# Designing a minibinder for PqqD

The target is pyrroloquinoline quinone biosynthesis protein PqqD from Calotrichaceae.

Target sequence: MFNSMINHNCPRLVKGARLFWDDVRQQKFLLFPEGALVLNNTSWDILQLCDGRHTVTDIVGILSAEYSHPNIEPDVLKLLNKITERGFLYYDPSSI

Starting binder: MDARVEAYIEAVREAARARGIDPDDFDRAADDFREAIEKAIDAGDRELQRNQAGIFLFQALGDADIDIPNFPETRREMAPLLRRLLRLLGLA

Structure prediction before any mutation:
């Protein structure tokens, strides 16, 4: 995984994937055409910021402040890599 | 519409029985599915209907490793089964 080269880019969920709160099951999901992934609270929060307008650095800064936790970058990168490997994220360059 | 949902549940039950799934756990998952798929049908959201069917199938068969960041590696084996069973709901 080459996580360092994506810090300047803005991750975005693909059009076929969406975040969904399931009130029947009380579960947070990432939905896609052939299934769903259950998300924990951290993954949910990360993916809500994957709108093509936040760099990876922005996401880390926002959530580090929100959680009062200075070492969330590995968790953010791990999640982003795993969702990208599934084909549900891509990266836009930051505004130049 | 209720008849198609029940046919889907019974097809999944046959698959779950072959895997030794606890009948009480199956019935709880099926009850959740009935409520969730009814909401999706009422909303006219066919993609959500497919998602709900998939969620139920994976839960009922007991193979879901659904914690992020741990994606389940075995889901590829289940995609053909899901596509076949979705025909019972008119979704494939």

All structures and binding effects here come from computation, not from experiment.

1. What does p.Phe56Asp do to the starting binder, our first parent? Phe56, on helix 3, grazes the target's Arg25. Result: a large predicted loss, so the parent stays. The mutant cannot be placed reliably on the target. Aspartate might seem a natural partner for arginine, but the ring it replaces may support the binder's own fold.

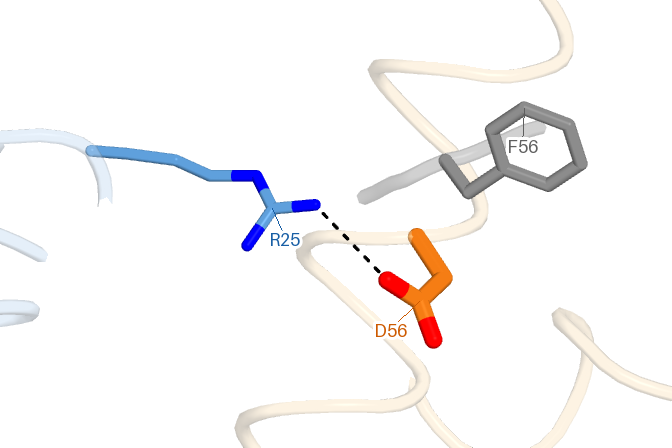
The p.Phe56Asp substitution beside target Arg25, with the old side chain gray, the new one orange and target residues blue. Each close-up shows one of several predicted models, with close polar atoms joined by dashes; some don't hold up in repeat predictions, and the text doesn't count them.

2. How do p.Phe33Lys and p.Asn51Gln fare together? Phe33, on helix 2, brushes target Arg25, while Asn51, on helix 3, rests against target Leu31 and hydrogen-bonds to the backbone of target Phe32. Result: the mutant ranks far lower and is dropped. Its binding geometry is uncertain, and either the new charge or the longer amide could be responsible.

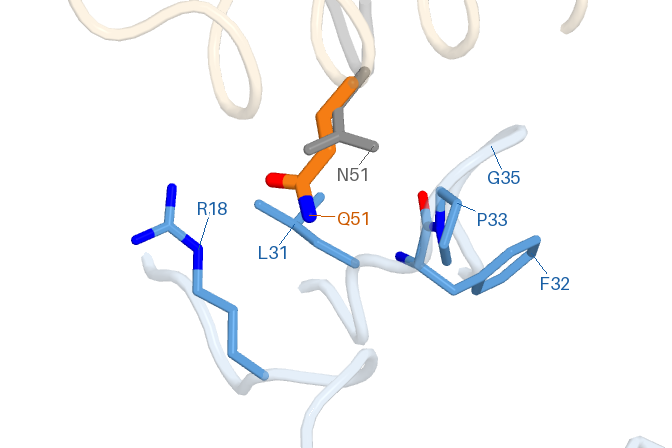
The p.Asn51Gln substitution overlaid on the parent's pose, near target Arg18, Leu31 and Phe32.

3. What about p.Glu47Gly with p.Asn70Ser? Glu47, on helix 3, lightly contacts target Pro33, and loop residue Asn70 has no consistent target partner. Result: predicted affinity is much lower, and neither is kept. No dependable complex emerges. Such sparse contacts do not explain the loss, though glycine may loosen the helix.

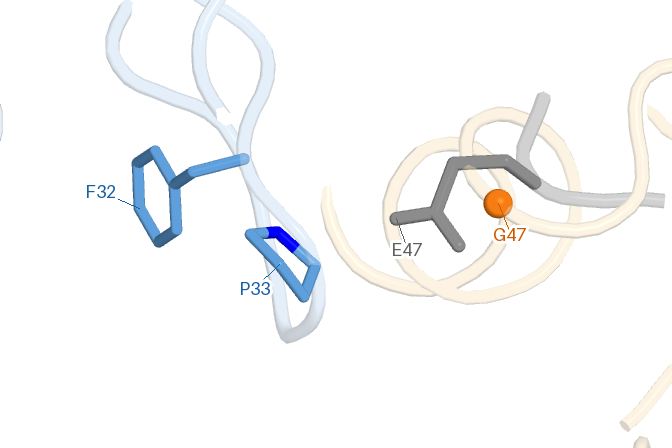
The p.Glu47Gly substitution overlaid on the parent's pose, near target Phe32 and Pro33.

4. Does p.Arg50Lys matter? Arg50, on helix 3, only just reaches target Pro33. Result: the ranking is essentially unchanged, and the parent stays. Lysine keeps the positive charge but makes no lasting target contact, suggesting that the original touch contributes little.

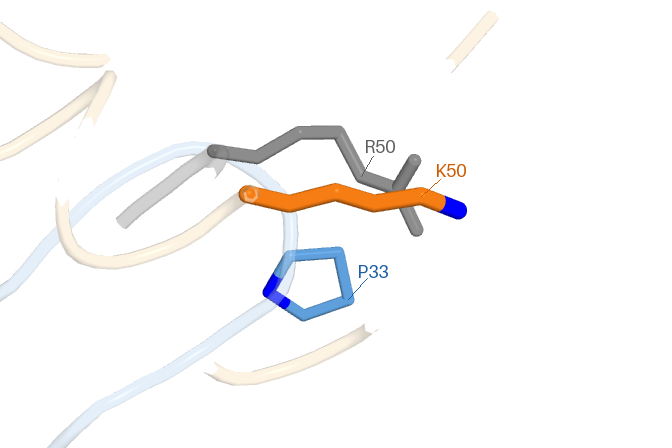
The p.Arg50Lys substitution beside target Pro33.

5. What happens with p.Lys39Phe and p.Pro69Ala? Lys39, on helix 2, forms a salt bridge with target Asp23 and leans on target Val24. Pro69, in a loop, skims target Lys82. Result: the pair is expected to hurt and is set aside. The mutant's placement is unclear, perhaps because a charge pair disappears or the loop becomes more flexible.

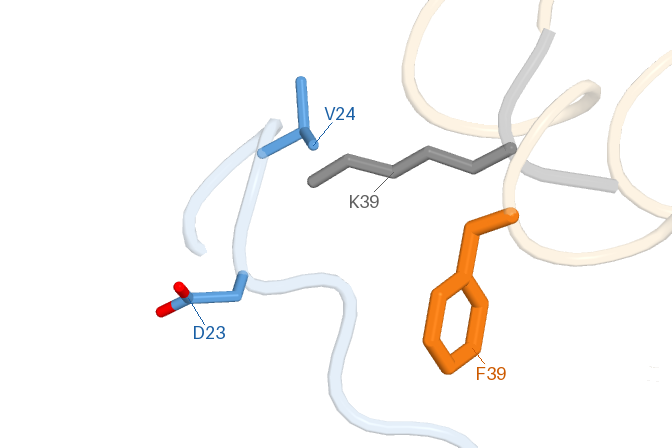
The p.Lys39Phe substitution beside target Asp23 and Val24.

6. What does p.Ile66Asp change? Loop residue Ile66 makes glancing contact with target Val38. Result: predicted affinity is about the same, so isoleucine stays. Aspartate also grazes Val38. Elsewhere, the binder gains contacts with target Arg25, Gln27 and Leu31 but loses its salt bridge to target Asp23, changes that may offset one another.

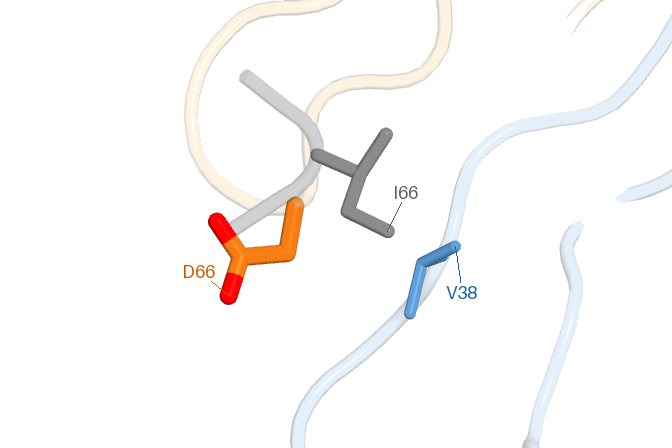
The p.Ile66Asp substitution beside target Val38.

7. How does p.Ile55Trp affect helix 3? Ile55 nestles against target Arg25, Phe29 and Ala36. Result: it is expected to reduce affinity sharply, and the parent is retained. The model finds no convincing bound arrangement, probably because tryptophan's double ring is too bulky for the space isoleucine fills.

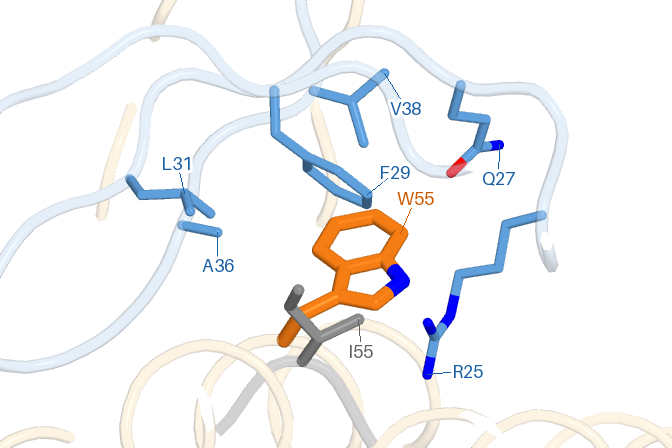
The p.Ile55Trp substitution among target Arg25, Phe29, Leu31 and Ala36.

8. What follows from p.Ala36Arg? Ala36, on helix 2, sits against target Val24. Result: the mutant ranks lower and is discarded. Its docking is uncertain. A long, charged side chain plausibly fits poorly where a methyl group meets a nonpolar valine.

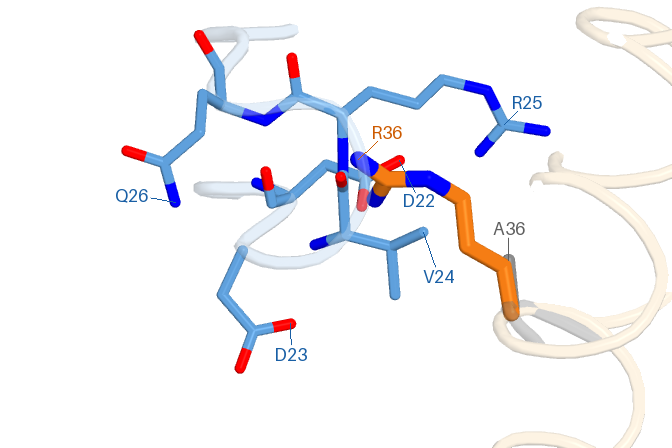
The p.Ala36Arg substitution overlaid on the parent's pose, near target Asp23, Val24 and Arg25.

9. What does p.Phe33Arg do alone? The parent's Phe33 has only marginal contact with target Arg25. Result: a predicted loss, so phenylalanine stays. As in mutant 2, a positive charge here comes with an unresolved complex. It may disturb the binder's core or repel the target's arginine.

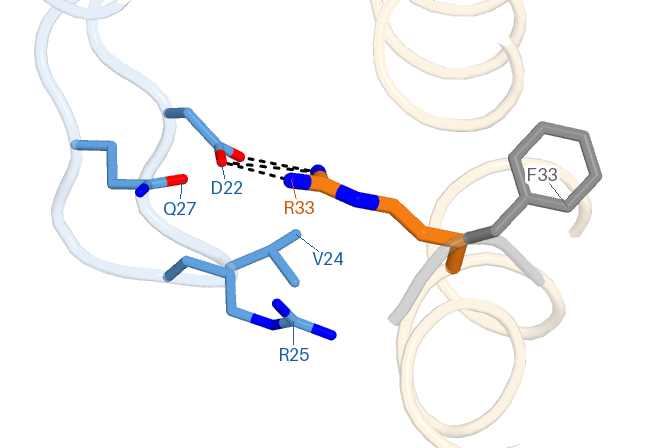
The p.Phe33Arg substitution near target Asp22, Val24 and Arg25.

10. How do p.Asn51Asp and p.Phe71Val perform? Asn51 contacts the target's Leu31 and Phe32 backbone, while Phe71, on helix 4, rests on target Leu37. Result: a large predicted gain, and this mutant becomes the parent. Asp51 still meets Leu31 and forms a salt bridge with target Arg18, whereas Val71 makes no persistent contact. The binder shifts: its Glu47 also pairs with Arg18, its Ile55 trades target Ala36 for Phe20, and its Asp32 trades target Val24 for Arg25. The bridge to target Asp23 is lost. Charge pairing at Arg18 is a plausible cause, but this comparison cannot separate the two substitutions.

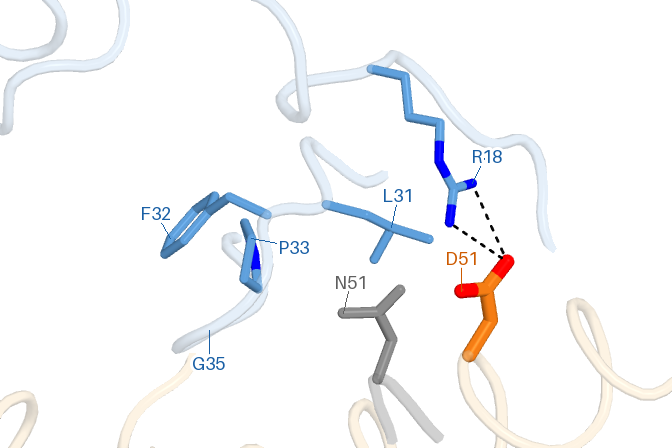
The p.Asn51Asp substitution near target Arg18, Leu31 and Phe32.

11. What is the effect of p.Asp51Gln? In the new parent, Asp51 engages target Arg18 and Leu31. Result: predicted affinity is far lower, so aspartate remains. No trustworthy placement is found. Glutamine is neutral and longer, and both mutants carrying it rank poorly, suggesting that this site prefers a short side chain, ideally an acidic one.

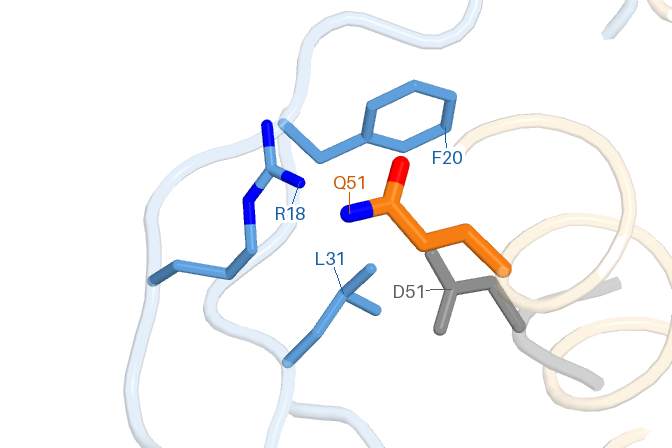
The p.Asp51Gln substitution near target Arg18, Phe20 and Leu31.

12. Where do p.Ala36Tyr and p.Ile68Leu lead? Ala36 lies against target Val24, and loop residue Ile68 brushes target Arg86. Result: the pair is expected to hurt badly and is dropped. The complex is poorly defined. Crowding at binder position 36 would agree with the arginine result, although the loop substitution may contribute.

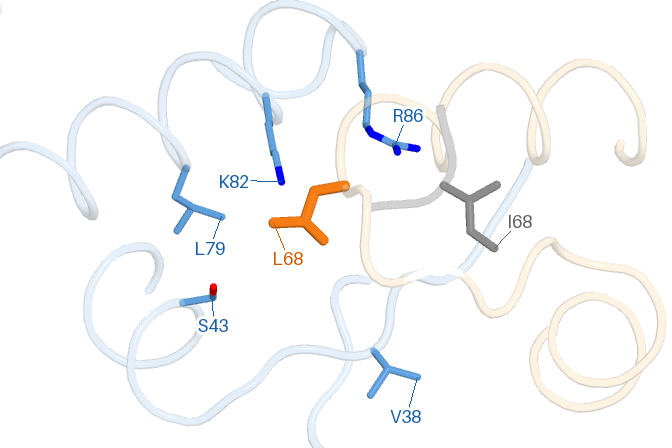
The p.Ile68Leu substitution overlaid on the parent's pose, near target Leu79, Lys82 and Arg86.

13. How does p.Ile55Tyr compare with the parent? Ile55 now contacts target Phe20, Arg25, Phe29 and Leu31. Result: it ranks much lower, and isoleucine stays. Like tryptophan, tyrosine leaves the binding mode unsettled. This largely nonpolar patch seems to lack room for an aromatic ring.

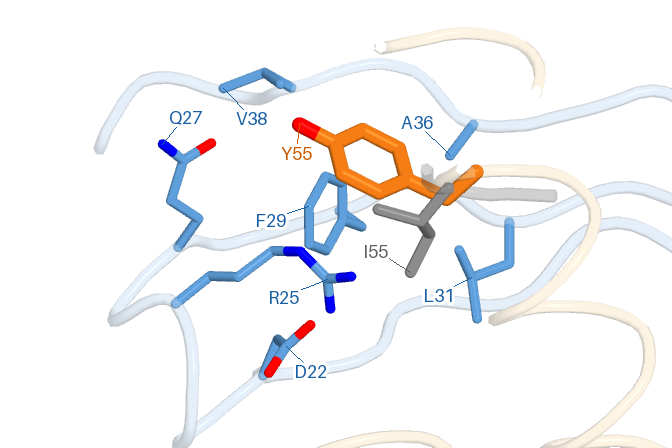
The p.Ile55Tyr substitution among target Arg25, Phe29 and Leu31.

14. What happens when p.Val71Phe restores the original residue? Val71 has no regular target partner. Result: the reversal is expected to enhance affinity and is carried forward. Phe71 meets target Phe32, Leu37, Arg86 and Phe88, apparently filling space that valine cannot reach. Binder residues Ile55, Phe58 and Leu82 gain contacts with target Ala36, Phe32 and Glu34, respectively, though Phe58 leaves Ala36. This parent differs from the start only by p.Asn51Asp, which isolates that substitution as beneficial.

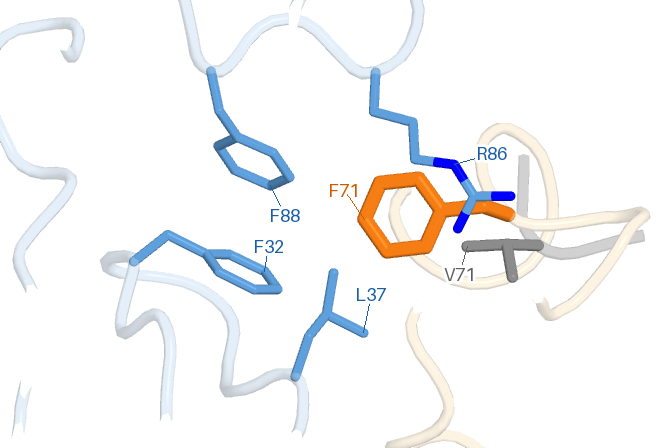
The p.Val71Phe substitution among target Phe32, Leu37, Arg86 and Phe88.

15. What comes of p.Ile55Val with p.Ala64Val? Ile55 touches target Phe20, Arg25, Phe29, Leu31 and Ala36, while loop residue Ala64 shares a backbone hydrogen bond with target Val38. Result: a large predicted loss, so neither is kept. Val64 preserves that bond and adds contact with target Ala36 and Val38, but Val55 loses Leu31 and Ala36. The binder's Phe58 also loses target Phe32, and its Phe71 loses target Arg86 and Phe88. This thinner packing may outweigh contacts gained elsewhere, though either substitution could cause it.

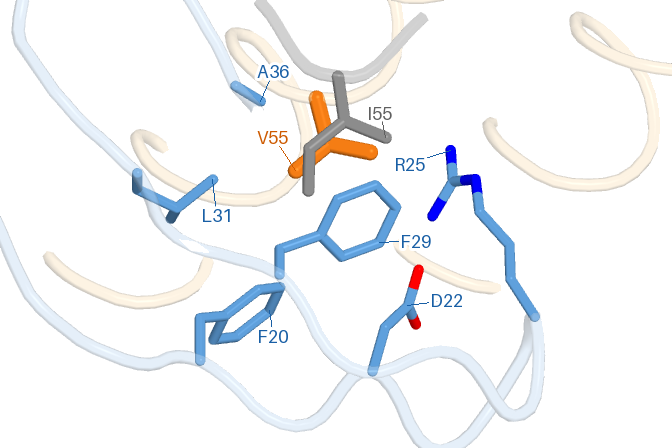
The p.Ile55Val substitution among target Phe20, Arg25, Phe29, Leu31 and Ala36.

16. What does p.Asp63Phe do in the loop? Asp63 makes faint contact with target Leu37. Result: predicted affinity is higher, and the mutant becomes the parent. Phe63 only skims target Ala36 and Leu37, while binder Ile66 gains contact with target Lys82. These small changes do not clearly explain the gain, though removing a charge near nonpolar residues may help.

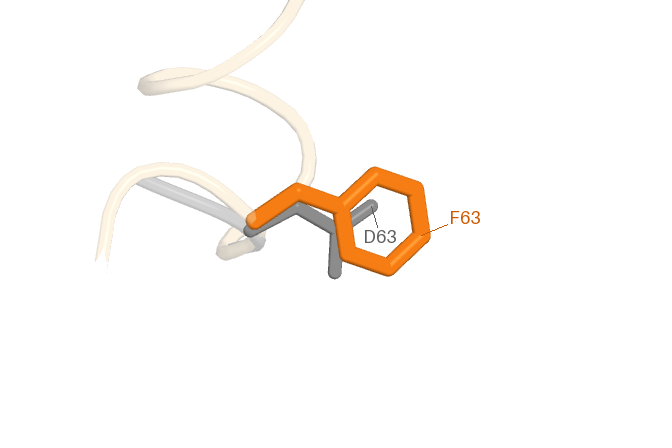
The p.Asp63Phe substitution, with no target residue close enough to be drawn.

17. How does helix 4 respond to p.Ala79Pro? Ala79 rests against target Glu34. Result: the mutant ranks far lower, and alanine stays. Pro79 keeps that contact, and the backbone of binder Ile68 gains a hydrogen bond to target Arg86. However, binder Phe71 loses target Phe32 and Leu37, and binder Ile66 loses target Lys82. Proline cannot donate a backbone hydrogen bond and probably distorts the helix.

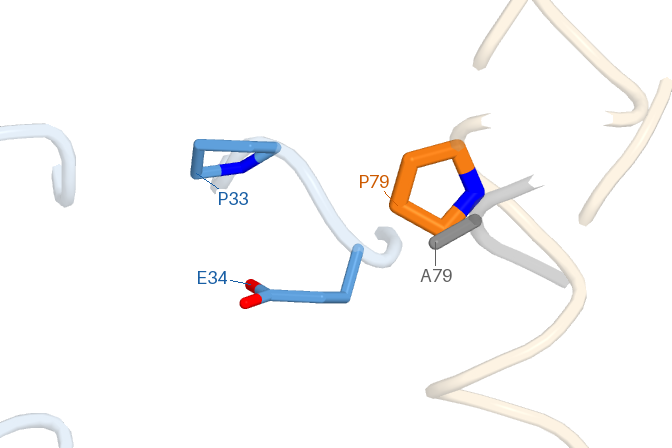
The p.Ala79Pro substitution beside target Pro33 and Glu34.

18. What do p.Phe56Lys and p.Leu82Phe do together? Phe56 grazes target Arg25, and Leu82, on helix 4, lies against target Glu34. Result: the pair is expected to reduce affinity greatly and is dropped. The bound geometry is unreliable. Losses with either charge at binder position 56 suggest a structural role for its ring, although Phe82 could also crowd the interface.

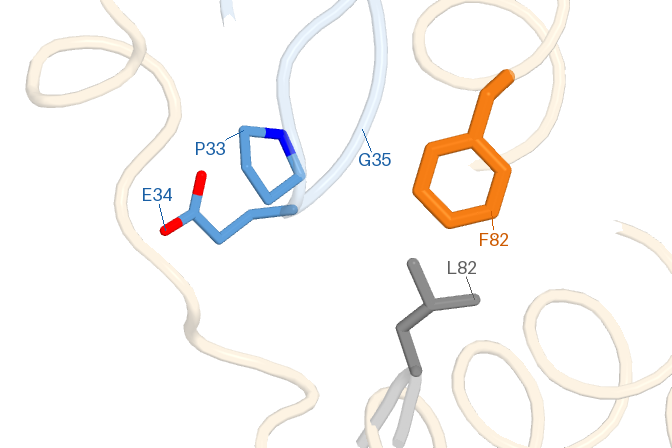
The p.Leu82Phe substitution overlaid on the parent's pose, near target Pro33, Glu34 and Gly35.

The best design overall is mutant 16, which carries p.Asn51Asp and p.Asp63Phe. It ranks far higher than the start, and its interface is predicted with confidence.

Final binder: MDARVEAYIEAVREAARARGIDPDDFDRAADDFREAIEKAIDAGDRELQRDQAGIFLFQALGFADIDIPNFPETRREMAPLLRRLLRLLGLA

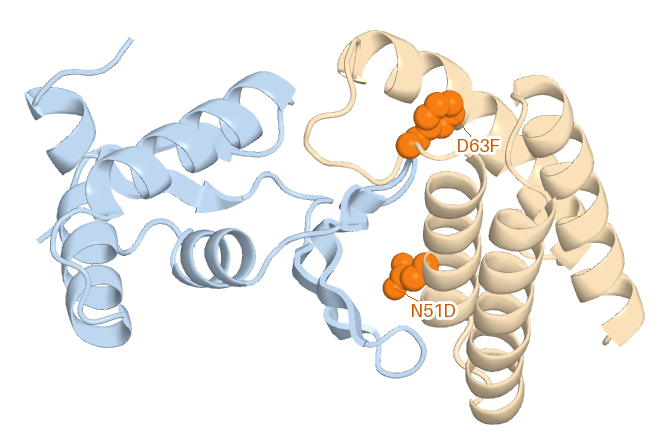
The final complex, with the target pale blue, the binder pale orange and side chains that differ from the start as orange spheres.

For this target, the predictions favor an interface centered on the binder's helix 3. Position 51 does best with a short acid, joining Glu47 at target Arg18. Position 55 suits isoleucine, sized for the patch around target Phe20, Phe29 and Leu31. On helix 4, an aromatic Phe71 reaches target Phe32, Leu37 and Phe88, and in the preceding loop phenylalanine is preferred to aspartate at position 63. On helix 2, a small Ala36 suits target Val24. The binder's Gln52 and Gln59 hydrogen-bond to target Arg25, and its Asp67 and Arg75 pair with target Lys82 and Glu34, although no mutant tests those binder positions.

The predictions argue against aromatic rings at binder position 55, glutamine at 51, bulk at 36, charges in place of Phe33 or Phe56, and proline at 79 within helix 4.